Editing a nanobody against a nuclear transport factor 2 family protein

The target, a nuclear transport factor 2 family protein from Actinomycetes: MSLVDSVRDAEVARSTAMAAGDLDALADLLHEDLRYGHASGLWDTKAEYLAKLAGGTLVYPAMTSTETGVLEADGLVLLWVEVDAEVITPAGQRHMHNASLTVWDVQGERPRMVAHQPTVLA

The starting nanobody, numbered sequentially along the chain: QVQLVESGGGLVQAGGSLRLSCAASGYTSSLRNVGWFRQAPGKEREGVAAMTLKGGLELYADSVKGRFTISRDKGKNTVYLQMDSLKPEDTATYYCAAKDSRYKTGLYDHWGQGTQVTVSS

A model of the two together, with the target as the first chain:
Amino acid sequence: MSLVDSVRDAEVARSTAMAAGDLDALADLLHEDLRYGHASGLWDTKAEYLAKLAGGTLVYPAMTSTETGVLEADGLVLLWVEVDAEVITPAGQRHMHNASLTVWDVQGERPRMVAHQPTVLA
Amino acid sequence: QVQLVESGGGLVQAGGSLRLSCAASGYTSSLRNVGWFRQAPGKEREGVAAMTLKGGLELYADSVKGRFTISRDKGKNTVYLQMDSLKPEDTATYYCAAKDSRYKTGLYDHWGQGTQVTVSS
Repeated sequence: MSLVDSVRDAEVARSTAMAAGDLDALADLLHEDLRYGHASGLWDTKAEYLAKLAGGTLVYPAMTSTETGVLEADGLVLLWVEVDAEVITPAGQRHMHNASLTVWDVQGERPRMVAHQPTVLA
Repeated sequence: QVQLVESGGGLVQAGGSLRLSCAASGYTSSLRNVGWFRQAPGKEREGVAAMTLKGGLELYADSVKGRFTISRDKGKNTVYLQMDSLKPEDTATYYCAAKDSRYKTGLYDHWGQGTQVTVSS
């Protein structure tokens, strides 16, 4: 299995864990030094992001990712995805449609996302 | 049927400590996460701390980091919230909630009735 294929599998696992609220599975896919960007411009650490999901202030009951690009470079895989999701916040439920860059560290036993940067699509 | 019962609330002076307990009963083998939430009058309910039951991951809201500690007694199906250095703004009804893997929504599925914590200045 190639490093790129491992990252593709990890992104499917991440989307699945997000939709299921499986924080243990999600934590295993995230790098300890994670920078997670939101479309609002807010940036979370791994702990901050997981705490929001655990606290119910951010819930993704449905999420799909479609690969739009990939690049392997020196211990990293950059995976571009288009994300369709339902998002629940205290303000209510809304649909999310983003183009995201995800950056994955592939130097360990399994891929770990180290950075996430979304852009809102119409 | 899952039931969650909170205990340990009360009145305490600022700077003091309380320990809340969440006892789970019924069909608990499918529970994935336990979380503590709080709601003050006129405010939205907010997440305070949570623990994953398989991996033991501990998560905290920024407002309580370093002051609150979540822990578990596996033998008693009980999750605790140790609250130290309490402030008047911690005054709220505290709820225990659990995420059950049998439901697919990612939401907390079971809720206790709450226990009151009042912190006097």

All structures and outcomes here were computed, so each change in binding is a prediction rather than a measurement.

The first step made two edits to the starting nanobody, which served as the reference: Leu57→Tyr in CDR2 and Lys99→Gln in CDR3. Leu57 had only grazed the target's Leu23, Asp24 and Ala27, and Lys99 had only grazed its Ala20. The pair brought a large predicted loss and was dropped. Tyr57 rested against Ala27, while Gln99 lay against the target's Gly21 and hydrogen-bonded to its backbone. The binder's Lys54 also gained a backbone hydrogen bond to Asp24. These added contacts did not explain the loss, and neither edit could be blamed individually.

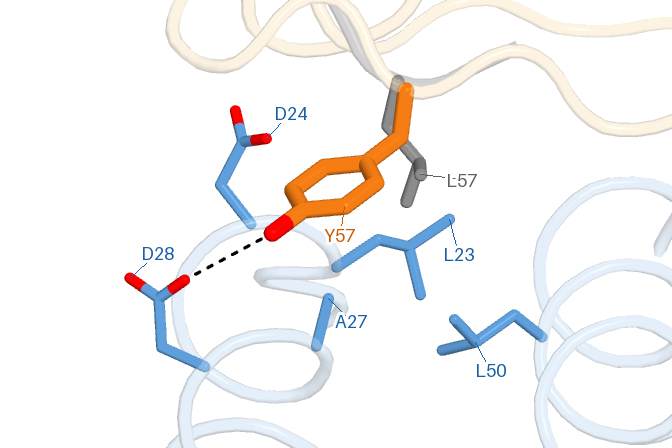
Leu57→Tyr near the target's Leu23, Asp24 and Ala27, with the old side chain in gray, the new one in orange and target residues in blue. Only one of the repeated predictions is pictured each time, with dashes for its possible hydrogen bonds; some don't hold up in repeat predictions, and the text doesn't count them.

The second step was Gly106→Pro in CDR3, where the glycine had made only faint contact with the target's Ala19, Ala20, Gly21 and Val59. This design outperformed the reference in silico and took its place. Pro106 nestled against Ala19, Val59 and Pro61 of the target. Glycine has no side chain and leaves a backbone flexible, whereas proline supplies a compact nonpolar ring and restricts it. The ring probably suited this small hydrophobic patch, and a stiffer loop may also have had less freedom to lose on binding.

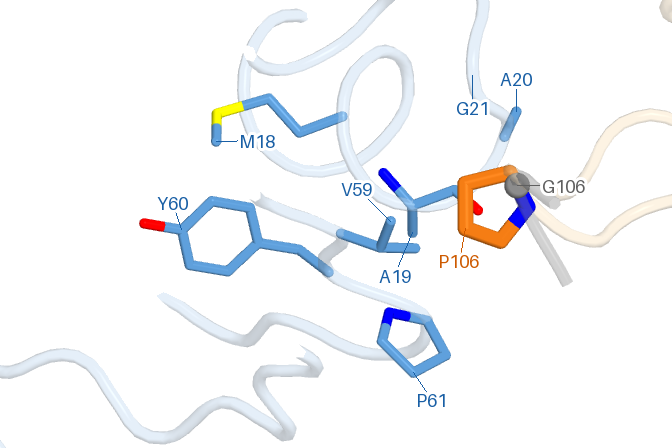
Gly106→Pro with target residues including Ala19, Val59 and Pro61.

Next came Tyr108→Ile, also in CDR3. The tyrosine had formed a hydrogen bond to the backbone of Ala54, in a target helix. The edit was predicted to be highly damaging, so Tyr108 stayed. Ile108 kept no consistent contact with the target. Isoleucine is shorter than tyrosine and has no hydroxyl, so it likely could neither reach the helix nor replace the bond.

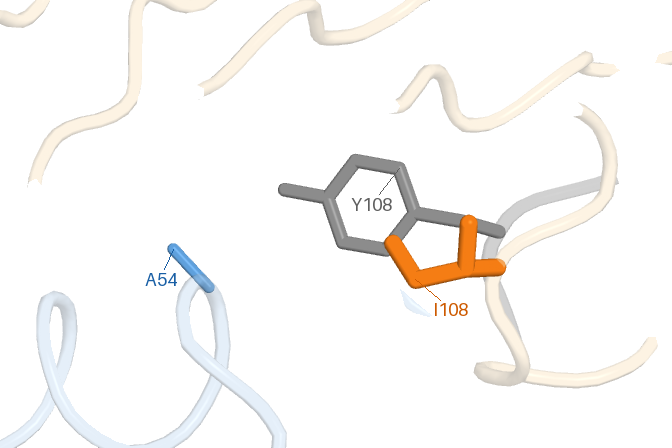
Tyr108→Ile and the target's Ala54.

The fourth step tried Leu57→Arg. In the reference, this CDR2 leucine lightly brushed the target's Asp24, Ala27 and Leu50. The variant underperformed in silico and was set aside. Arg57 leaned on Ala27, and the binder's Pro106 picked up contact with the target's Tyr60, but the arginine also brought its positive charge close to the target's Lys46. Repulsion may have outweighed the extra contact. Both replacements tried here were larger than leucine, so bulk could also have mattered, although the tyrosine had not been tested alone.

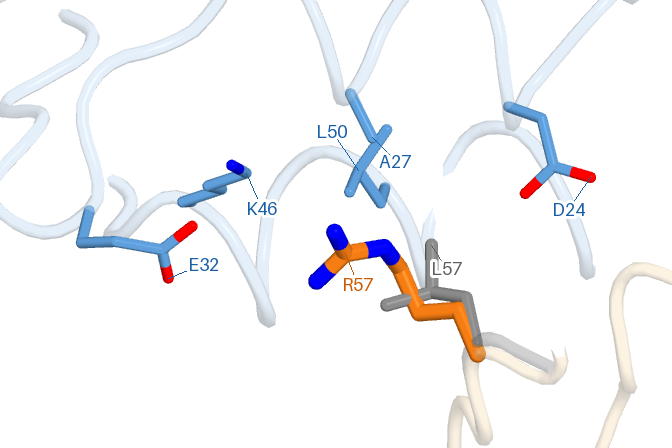
Arg in place of the binder's Leu57, with the target's Ala27, Lys46 and Leu50 among the residues drawn.

In the fifth step, Lys54→Glu reversed the charge of a CDR2 residue that had only marginal contact with the target's Asp24. The result was a predicted loss, and the lysine was kept. Glu54 touched Asp24 just as lightly, so the contacts alone offered no explanation. Charges act at a distance, however, and a lysine near an acidic residue was plausibly more favorable than a second acid.

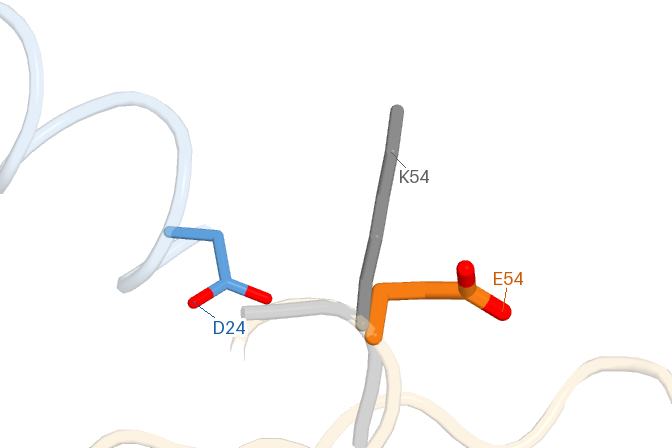
Lys54→Glu beside the target's Asp24.

The sixth step changed its CDR2 neighbor with Gly55→His. The binder's glycine had hydrogen-bonded through its backbone to the target's Asp24. Histidine was predicted to be tolerated, with about the same result as the reference, and was not carried forward. His55 preserved the backbone bond, lay against the target's Asp24 and Asp28, and added a hydrogen bond to Asp28. The binder's Lys54 also settled against Asp24. There seemed to be room for a side chain here, but a new polar bond must pay for the water it displaces, which may be why it brought no net benefit.

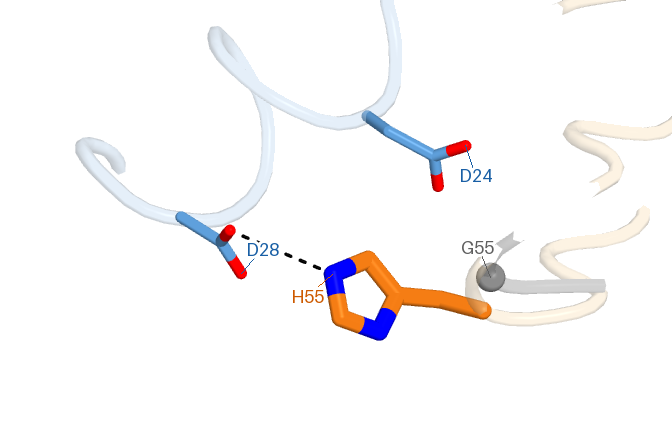
Gly55→His with the target's Asp24 and Asp28.

The seventh step combined Gly55→Asn in CDR2 with Thr105→Pro in CDR3. The glycine had supplied its backbone bond to the target's Asp24, and the threonine had skimmed the target's Ala19 and Ala20. Together the edits underperformed in silico, and neither was kept. Asn55 retained the bond and rested on Asp24, Pro105 met the target's Pro61, and Pro106 added contacts with Ala20 and Gly21. In CDR1, however, the binder's Asn33 lost both its hydrogen bond to the Gly21 backbone and its contact with the target's Leu23. That disruption may have been the cost, though it could not be traced to either edit.

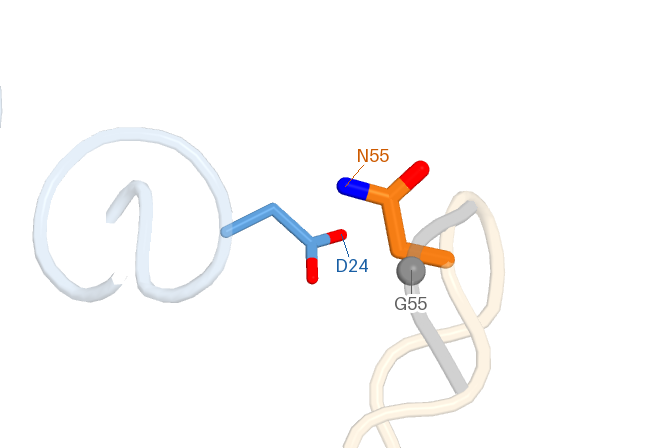
Gly55→Asn next to the target's Asp24.

The eighth step was Lys54→Ser, replacing the lysine that lay at the fringe of the target's Asp24. A large predicted loss followed, leaving the reference unchanged. Ser54 formed a hydrogen bond to Asp24, and the binder's Leu57 moved against the target's Leu23, Ala27 and Leu50, but the backbone bond from the binder's Gly55 to Asp24 disappeared. The loop appeared to have traded an existing bond for a less useful arrangement. Serine and glutamate both removed the positive charge, which could have contributed to both losses, but charge alone would not explain why serine fared worse.

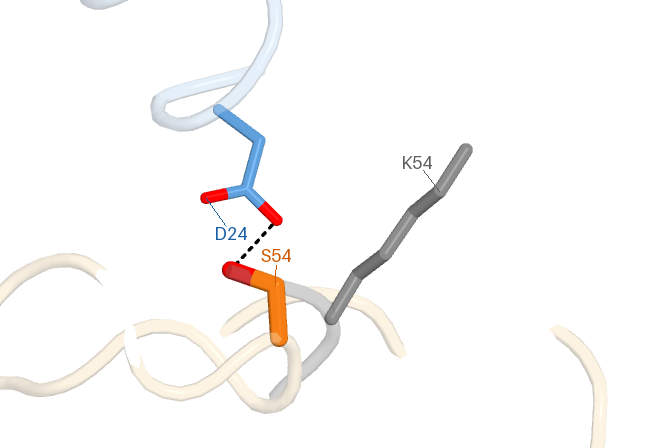
Lys54→Ser and the target's Asp24.

Two CDR2 edits, Leu53→Phe and Leu59→Met, made up the ninth step. Leu53 had scarcely reached the target's Asp24, while Leu59 had sat against Leu50 and Ala51 in a target helix. The combination was predicted to be damaging and was discarded. Phe53 found no stable contact, whereas Met59 spread across the target's Leu23, Leu50, Ala51 and Ala54, and the binder's Leu57 came against Ala27. As in the seventh step, Asn33 lost its hold on Gly21 and Leu23. The longer methionine may have competed with it for Leu23, but an effect of the phenylalanine could not be excluded.

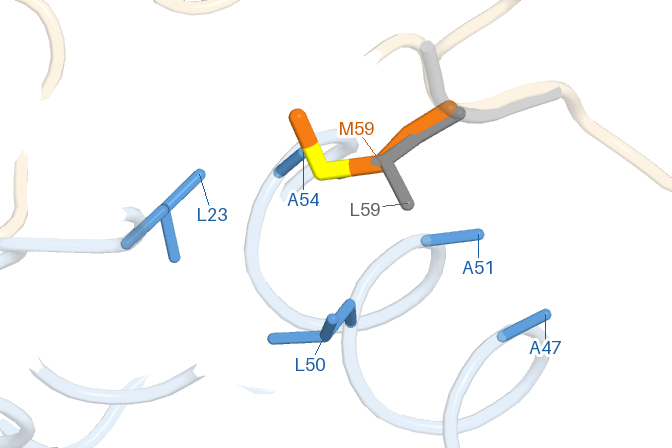
Leu59→Met with target residues including Leu23, Leu50, Ala51 and Ala54.

The tenth step edited CDR1 with Asn33→Tyr. The asparagine had hydrogen-bonded to the backbone of the target's Gly21 and rested against its Leu23. This design underperformed the reference by a wide margin in silico and was rejected. Tyr33 made the same contacts, so they did not account for the result. One possibility was that a broad, rigid ring could maintain them only by straining its surroundings.

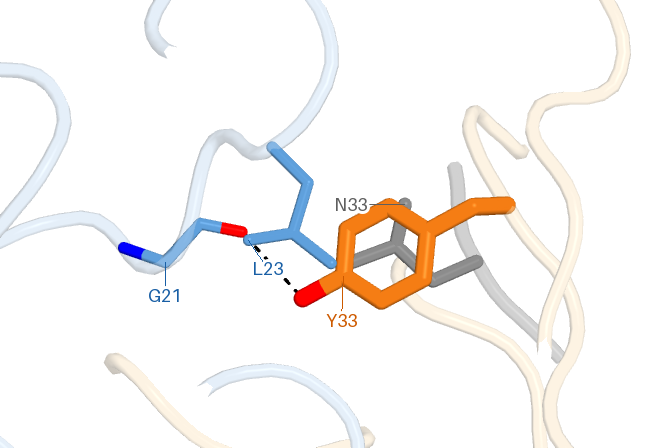
Asn33→Tyr beside the target's Gly21 and Leu23.

The eleventh step paired Thr52→Ser with Leu53→Glu in CDR2. Thr52 had lain against the target's Leu23 and Asp24 and hydrogen-bonded to Asp24, which Leu53 had only brushed. The predicted loss was large, and both edits were abandoned. The nanobody could not be placed reliably on the target, so no new contacts could be read. Serine lacks threonine's methyl group, and glutamate may have put a negative charge near Asp24. Either change, or both, could have unsettled this part of the interface.

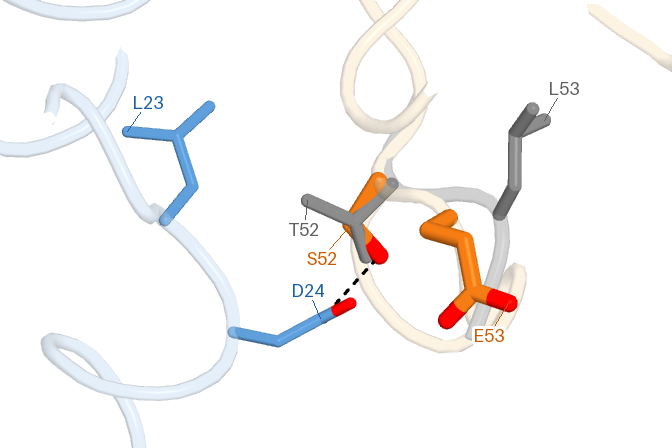
Thr52→Ser and Leu53→Glu with the target's Leu23 and Asp24.

The twelfth step was Leu107→Tyr in CDR3, where the leucine had rested on Val59 in a target loop. The edit was predicted to be advantageous, and this design, which still carried Pro106, became the reference. Tyr107 kept the contact with Val59 and extended to Ile88 on a target strand. The longer aromatic side chain probably helped by covering two hydrophobic residues where leucine had covered one.

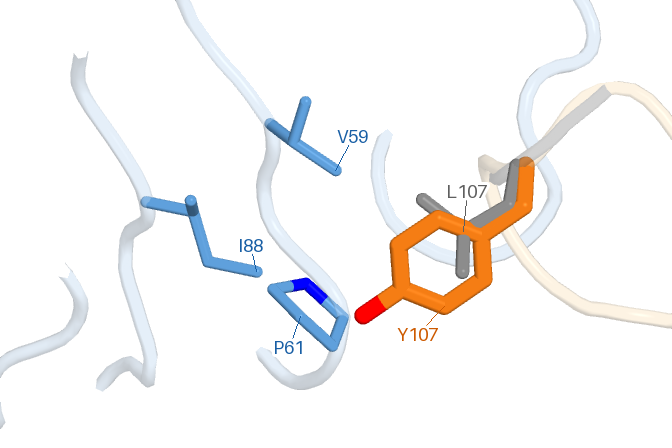
Leu107→Tyr with the target's Val59, Pro61 and Ile88.

In the thirteenth step, Thr105→Ile replaced a CDR3 residue that had glancing contact with the target's Ala19, Ala20 and Gly21. Isoleucine was predicted to be severely damaging and was not adopted. It did no more than graze Ala19 and Ala20, and over in CDR2, Lys54 lost the backbone hydrogen bond to the target's Asp24 that it made in the new reference. The edit seemed to give up a polar group without burying the added nonpolar surface, and it may have shifted how the whole nanobody sat.

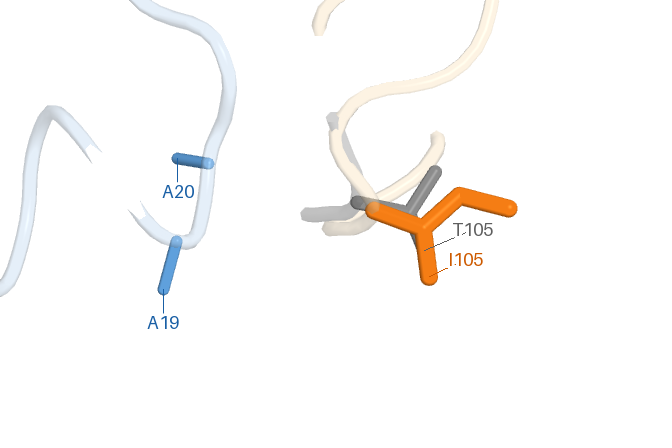
Thr105→Ile near the target's Ala19 and Ala20.

The fourteenth step joined Asn33→Arg in CDR1 with Thr105→Asn in CDR3. Asn33 had bonded to the target's Gly21 backbone and touched Leu23, while Thr105 had lain loosely by Ala19, Ala20 and Gly21. The pair gave a predicted gain, and both edits entered the reference. Each new residue repeated the contacts of the old one. Elsewhere, the binder's Leu57 gained contact with the target's Ala27, and Thr52 lost contact with Leu23. These modest shifts did not clearly explain the gain, and neither edit could be credited alone. Arginine's flexible chain may have fitted where tyrosine's ring had not, and asparagine kept position 105 small and polar.

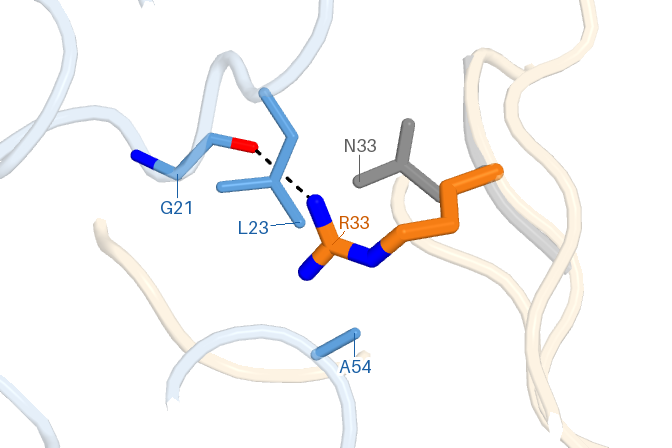
Asn33→Arg with the target's Gly21, Leu23 and Ala54.

The fifteenth step made two CDR3 edits, Asn105→Pro and Asp109→Ser. Asn105 had only skimmed the target's Ala19, Ala20 and Gly21, and Asp109 had made no lasting contact with the target. The design fell far short of the reference in silico, so the reference stood. Pro105 pressed against Ala20 and the binder's Lys99 gained a hydrogen bond to that residue's backbone, while Ser109 remained out of contact. In CDR2, Lys54 lost its backbone bond to Asp24 and Leu57 lost Ala27. Both designs with Pro105 had lost contacts in another loop, suggesting that consecutive prolines at 105 and 106 altered the fit, but each had carried a second edit.

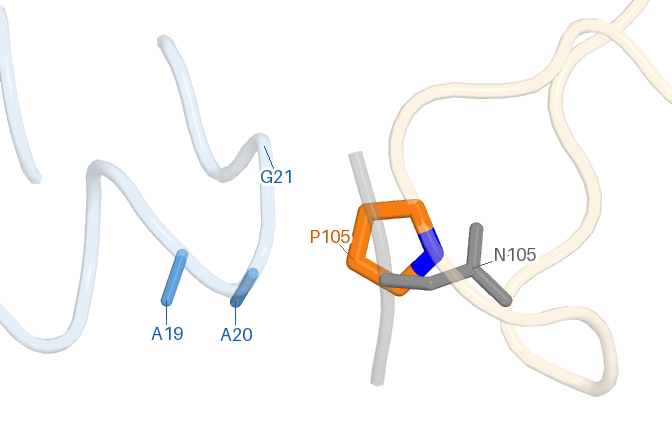
Asn105→Pro alongside the target's Ala19, Ala20 and Gly21.

The best design overall came from the fourteenth step and carried Asn33→Arg, Thr105→Asn, Gly106→Pro and Leu107→Tyr. It showed a large predicted gain over the starting nanobody, and its interface was modelled with confidence.

Its sequence: QVQLVESGGGLVQAGGSLRLSCAASGYTSSLRRVGWFRQAPGKEREGVAAMTLKGGLELYADSVKGRFTISRDKGKNTVYLQMDSLKPEDTATYYCAAKDSRYKNPYYDHWGQGTQVTVSS

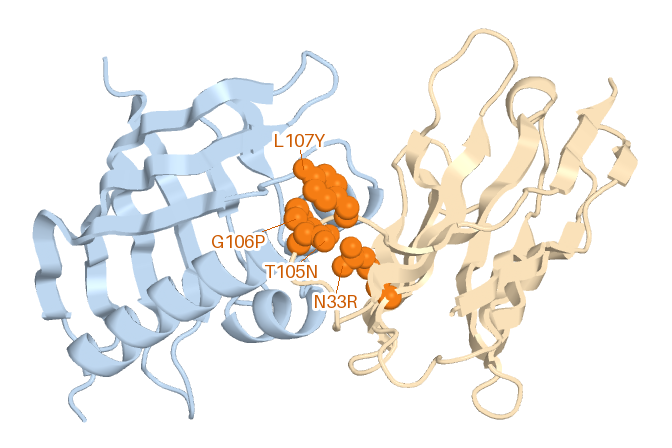
The whole final complex, with the target in pale blue, the binder in pale orange and the side chains that differ from the start as orange spheres.

Against this target, the predictions favored nonpolar coverage of Val59, Pro61 and Ile88 by the binder's CDR3, with a compact proline at 106 and an aromatic tyrosine at 107. They also favored keeping Tyr108, which bonded to the backbone of the target's Ala54. In CDR2, they favored preserving the hydrogen bonds to the target's Asp24 from Thr52 and from the backbones of Lys54 and Gly55, with lysine preferred at 54 and no advantage in enlarging 55. The binder's Leu57 and Leu59 supplied aliphatic contact with the target's Ala27, Leu50 and Ala51, and framework Phe37, which was never edited, lay against the target's Gly55. At binder position 33, the predictions favored asparagine or arginine, which could bond to the Gly21 backbone while touching Leu23. Arginine was tested only together with Asn105, a position where small polar residues fared best.

The predictions disfavored tyrosine at binder position 33, isoleucine at 105 or 108, an acid near the target's Asp24 and a positive charge near its Lys46. Designs with proline at 105 or a bulkier residue at 57 also did poorly. Added contacts were no guarantee of a predicted gain, particularly when they came at the expense of a hydrogen bond to the target's Gly21 or Asp24.